Engineer: A phenylalanine, the only aromatic residue in the site, sits at the end of a helix in our target, a DUF4325 domain-containing protein from Pseudomonadota.

The target sequence is MKPMMKTCNISIARDFSTVPAGRYATDGDVSGEVFRECLLRPVLLKGLQVTIDLDDTEGYGSSFLEEAFGGLVREGFTANQLKTMITFISHEDPSLIEEILTYIDDAQRNQH

The starting nanobody is EVQLVESGGGLVQAGGSLRLSCVASGIDIGTEPLAWYRQPPGNERDWVATILVSLTRYADSVKGRFTVSRDNAKNTLYLQMNSLEPEDTATYYCWDLFEQIWGQGTLVTVSS

Folding the sequences together gives this model.
Amino acid sequence: MKPMMKTCNISIARDFSTVPAGRYATDGDVSGEVFRECLLRPVLLKGLQVTIDLDDTEGYGSSFLEEAFGGLVREGFTANQLKTMITFISHEDPSLIEEILTYIDDAQRNQH
Amino acid sequence: EVQLVESGGGLVQAGGSLRLSCVASGIDIGTEPLAWYRQPPGNERDWVATILVSLTRYADSVKGRFTVSRDNAKNTLYLQMNSLEPEDTATYYCWDLFEQIWGQGTLVTVSS
């Protein structure tokens, strides 16, 4: 029996920035750390299922994605939790999904 | 039950100002990601502004003219609209990203 879960739909382009960039908050207001702390971590702490739509931005740097998602692991989420709670949409560039999952797995491995 | 109720719309001359309110119940707006959208007559709903815990974002068309703020004691989100133009005419909606709900809307008409 599957639990009934409310799904929160986040579009990075609509809800955060069309030009996400940078790693830390000191790099700018649309950095990976800011996205993580202002949207990702709060929605996950509420126990919501979340769909993250990556389309319609000017693109993503590795430091943005690694800090946003790998950073969740460093903040105490497990890779299993994240893969269970988060679904990605990336029709324009499906390889971003593989890149993000790699950052999550690498961060989990480095917690030892 | 989560509810959002907008108010403060009306008729205003171009160049004027108006402040909209969105009163929330069932959530704590201090940490909730909230947004303002607007729907011009006969058109689709357009994003206006988003307020996160530590970041406020604005559509290019309203930057410098519109300001979003919260009053946590009243559980109320505000949209201060200055230098209004006829193209600002729309029904304005409050949106809760996590709960995925809209308010009923408040009509703003800007006459030339």

Numbering runs sequentially along each chain. How do they meet?

Analyst: That phenylalanine, F16, touches the binder's L55 and R57. Binder P33 and L52 cover target L39, while binder F98 lies against a nearby helix. All structures and binding effects here are computed predictions and may be mistaken.

Engineer: Take L to R at position 52 with F to L at position 98. Is this mutant a stronger predicted binder than the starting baseline?

Analyst: No, far weaker, with no reliable pose. L52 in CDR2 covers target L39, and F98 in CDR3 spans P42, V43, K46 and L48. Adding charge or shrinking the ring could each spoil these largely hydrophobic contacts.

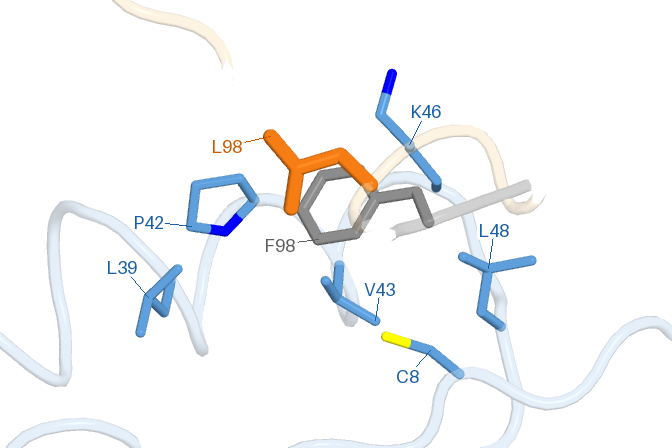
F to L at position 98, old side chain gray and new orange, with target P42, V43, K46 and L48 in blue. Here and below, any dashes link polar atoms that lie close in one sampled model; the text goes by what most predictions agree on, which may be fewer bonds.

Engineer: Predicted gain, loss or no change from F to K at position 98?

Analyst: A large loss, and the placement becomes uncertain. Lysine probably suits the greasy patch poorly and brings like charge near target K46.

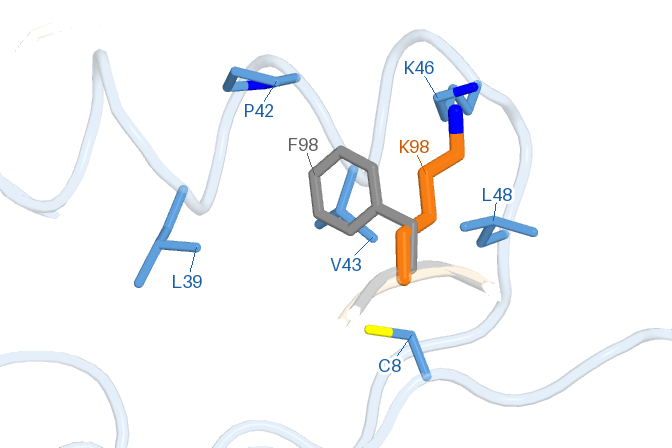
F to K at position 98, overlaid on the baseline pose near target P42, V43 and K46.

Engineer: Does R to Y at position 57 improve modelled binding, or is it a liability?

Analyst: It's a major liability, leaving no dependable pose. R57 in CDR2 lies along target F16 and S17 and hydrogen-bonds to the F16 backbone. A rigid ring may be unable to follow that path.

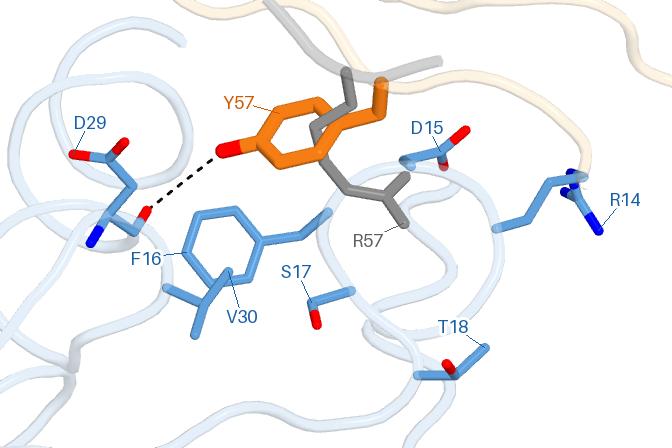
R to Y at position 57, near target F16 and S17.

Engineer: Tell me whether E to W at position 32 gains or loses predicted affinity.

Analyst: It loses a great deal, and docking is uncertain. E32 in CDR1 forms a salt bridge with target K46. Tryptophan removes that pairing and adds bulk, and either might matter.

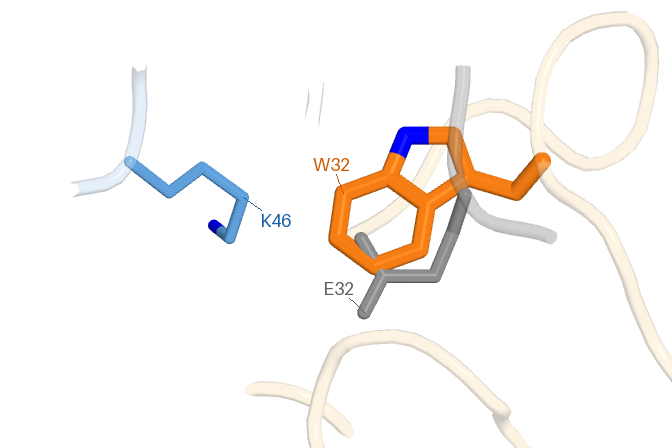
E to W at position 32, near target K46.

Engineer: Is the mutant with L to F at position 55 expected to bind more strongly?

Analyst: No, more weakly, without a settled pose. L55 in CDR2 rests on target F16, where a broad ring may fit less well than leucine's branches.

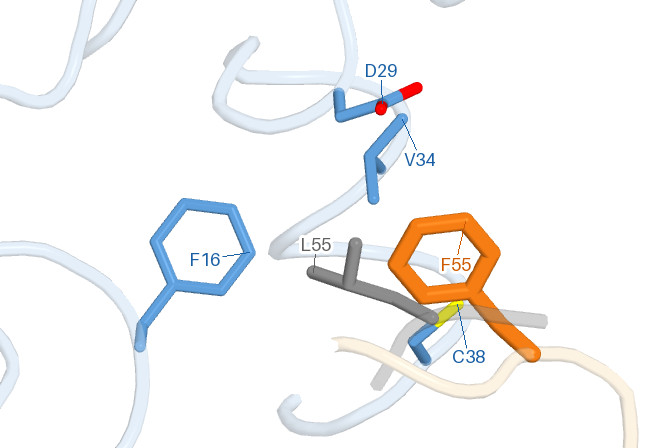
L to F at position 55, near target F16 and D29.

Engineer: Computed gain, loss or no change from R to L at position 57?

Analyst: Loss, with no clear placement. Leucine's side chain cannot supply arginine's hydrogen bond to the target backbone, a plausible cause.

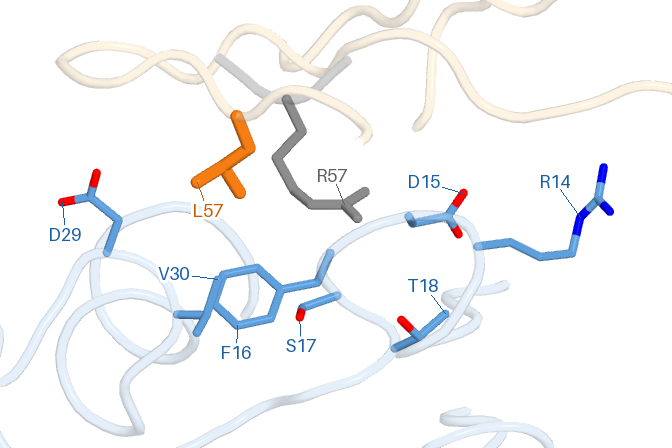
R to L at position 57, near target F16 and S17.

Engineer: Does R to I at position 57 help predicted binding, or is it a liability?

Analyst: It's a liability, and the pose is again unresolved. Isoleucine also lacks a polar tip, suggesting that hydrophobic contact with F16 is not enough.

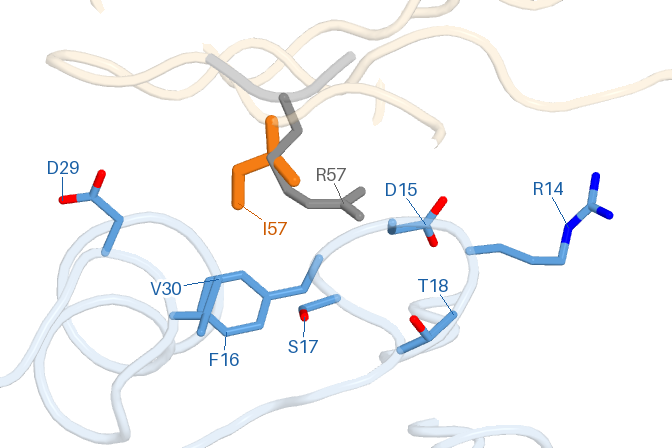
R to I at position 57, near target F16 and S17.

Engineer: Tell me whether L to I at position 97 gains or loses modelled affinity.

Analyst: Neither; it is about unchanged. Both isomers touch target D15 from CDR3, so the branching seems unimportant. The baseline keeps leucine.

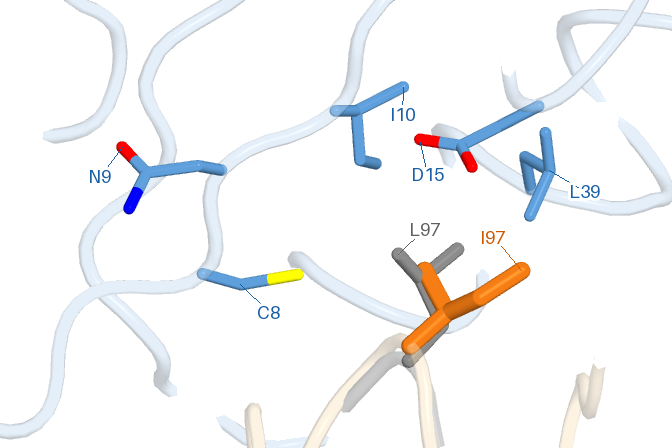
L to I at position 97, near target D15 and L39.

Engineer: Does P to L at position 33 make a stronger predicted binder?

Analyst: Yes, far stronger, and it becomes the baseline. Proline in CDR1 touches target L39, while leucine reaches D15 too, probably filling space between them. Binder R57 gains contact with R14, and binder Q100 touches K6 and hydrogen-bonds to it through the backbone. The gain comes despite F98 leaving K46 and binder E32 and E99 losing their salt bridges.

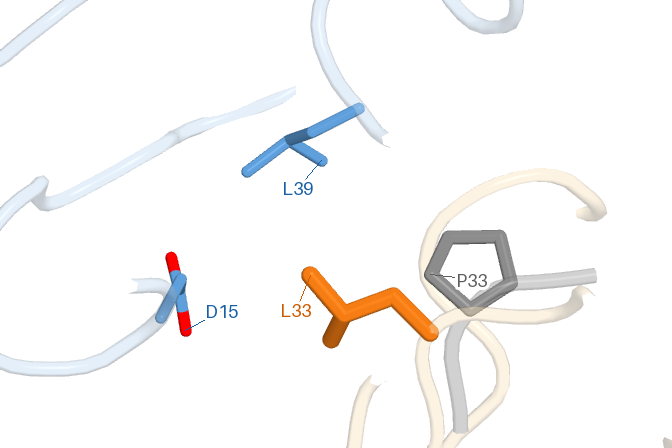
P to L at position 33, near target D15 and L39.

Engineer: Expected gain, loss or no change from L to Y at position 55 with Q to N at position 100?

Analyst: A large loss, with no trustworthy pose. L55 now touches target F16 and D29, and Q100 in CDR3 reaches K6, C8 and L48. Tyrosine may crowd its spot or asparagine fall short; the effects can't be separated.

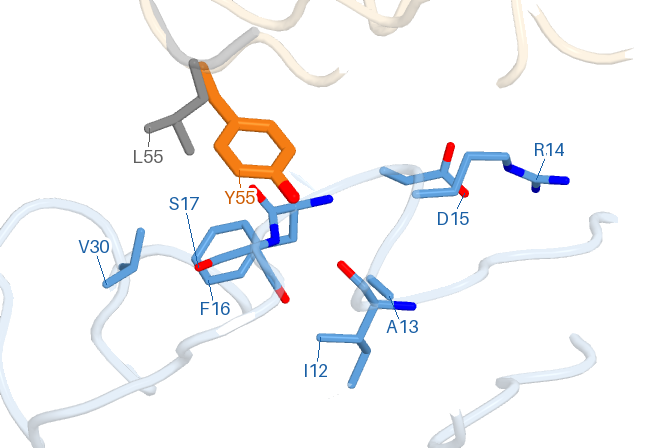
L to Y at position 55, overlaid on the baseline pose near target F16 and V30.

Engineer: On this baseline, does R to Y at position 57 improve computed binding, or is it a liability?

Analyst: It's a severe liability, with placement uncertain. Arginine now lies along target R14 and F16 and bonds to the A13 backbone. Tyrosine has a hydroxyl, but apparently the wrong shape.

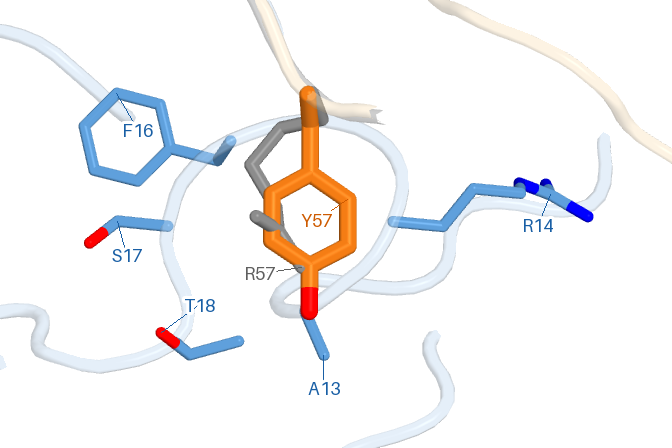
R to Y at position 57, overlaid on the baseline pose near target A13, R14 and F16.

Engineer: Tell me whether V to L at position 53 gains or loses predicted affinity.

Analyst: It loses heavily. Valine in CDR2 grazes target C38, whereas leucine finds no lasting contact and the binder shifts. Binder Y37, L52 and R57 pick up D15, P42 and C38 respectively, but L33 leaves D15, W47 leaves R14 and L52 leaves C38. The rearrangement may be the cost.

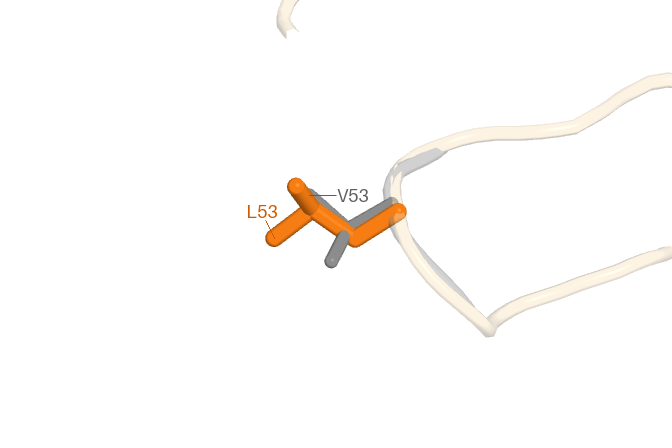
V to L at position 53, with the old binder overlaid on the new pose and no target residue near enough to draw.

Engineer: Is the mutant with D to T at position 28 and E to H at position 32 a stronger predicted binder?

Analyst: Yes, stronger, and both substitutions join the baseline. Neither CDR1 position holds a steady contact before or after, though binder T50 gains target D15 and L55 gains V30. The effect seems indirect, and neither substitution can take sole credit.

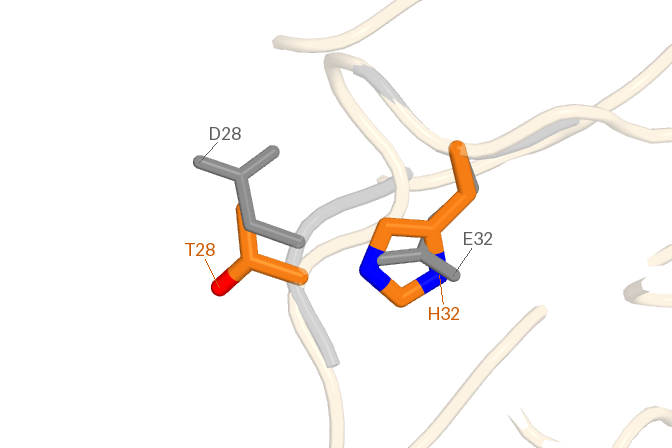
D to T at position 28 and E to H at position 32, with no target residue near enough to draw.

Engineer: Modelled gain, loss or no change from R to Q at position 57?

Analyst: Essentially no change, so arginine stays. Glutamine keeps the contacts with target R14 and F16 and bonds to the backbone of F16 instead of A13. A flexible chain with a polar tip seems to matter more than charge.

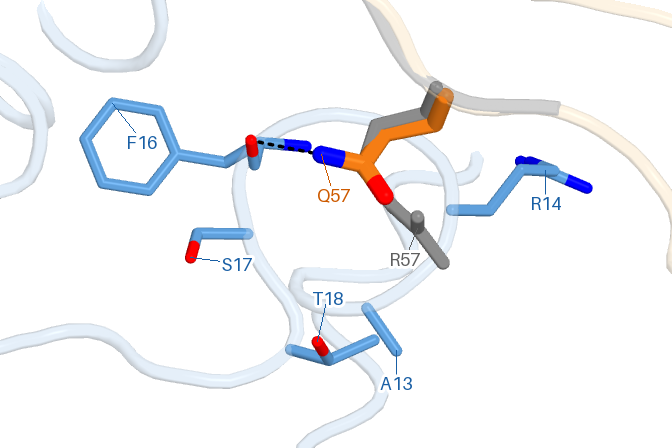
R to Q at position 57, near target A13, R14 and F16.

Engineer: Does V to L at position 53 now improve predicted binding, or is it a liability?

Analyst: It improves binding in the prediction and enters the baseline. Valine now sits against target C38, and leucine keeps that contact while binder L52 gives it up. The contacts don't fully explain the reversal, but the substitutions at 28 and 32 may position the binder to accept a longer side chain.

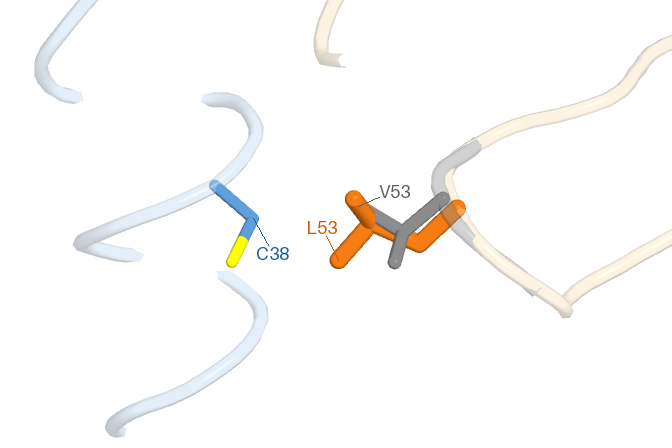
V to L at position 53, near target C38.

Engineer: Tell me whether L to H at position 55 gains or loses expected affinity.

Analyst: It loses affinity in the prediction. Histidine touches target D29 and bonds to its backbone, but abandons F16 and V30. The hydrogen bond apparently cannot repay that lost hydrophobic contact.

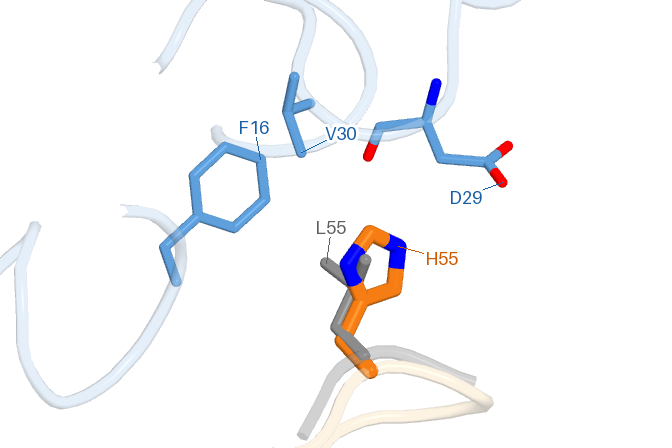
L to H at position 55, near target F16, D29 and V30.

Engineer: Do T to L at position 50 and S to N at position 54 make a stronger predicted binder?

Analyst: No, far weaker. In CDR2, L50 adds target R14 to threonine's contact with D15, while N54 loses serine's faint touch on D29. Binder L55 leaves V30 and R57 leaves R14. Leucine may displace its neighbours, but either substitution could be responsible.

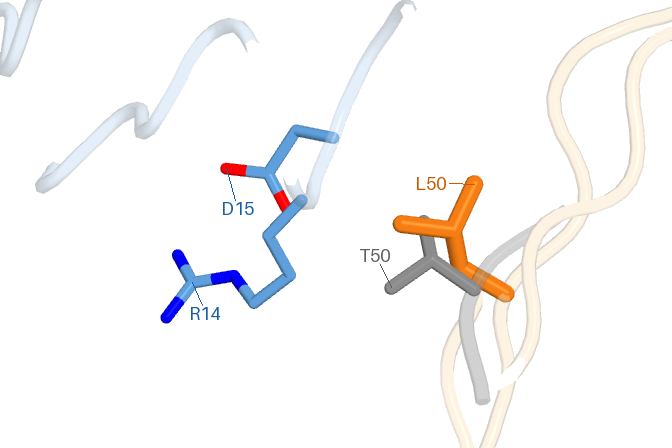
T to L at position 50, near target R14 and D15.

Engineer: Which design comes out best?

Analyst: The one with T28, H32, L33 and L53, which has a confident modelled interface and far stronger predicted binding than the start.

Its sequence is EVQLVESGGGLVQAGGSLRLSCVASGITIGTHLLAWYRQPPGNERDWVATILLSLTRYADSVKGRFTVSRDNAKNTLYLQMNSLEPEDTATYYCWDLFEQIWGQGTLVTVSS

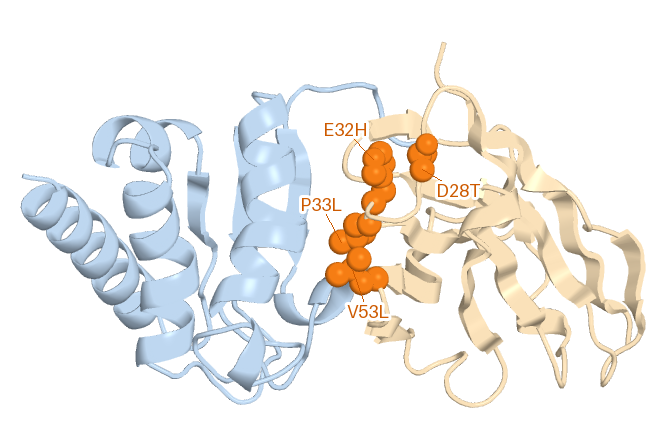
The final complex, target pale blue and binder pale orange, with substituted side chains as orange spheres.

Engineer: What does this target want from a binder?

Analyst: The predictions favor hydrophobic cover: binder L33 across target D15 and L39, L52 on L39, L55 on F16 and V30, and F98 over L39, P42, V43 and K46. Leucine at 53 suits C38, but only with T28 and H32 present. Position 57 prefers a flexible arginine or glutamine that bonds to the target backbone, and 97 accepts leucine or isoleucine. Binder W47 on R14, T50 on D15, Q100 on C8 and L48, and the E99 salt bridge with K46 complete the interface, though none is tested alone. The predictions disfavor rings at 55, tyrosine or purely aliphatic side chains at 57, tryptophan at 32 and lysine at 98.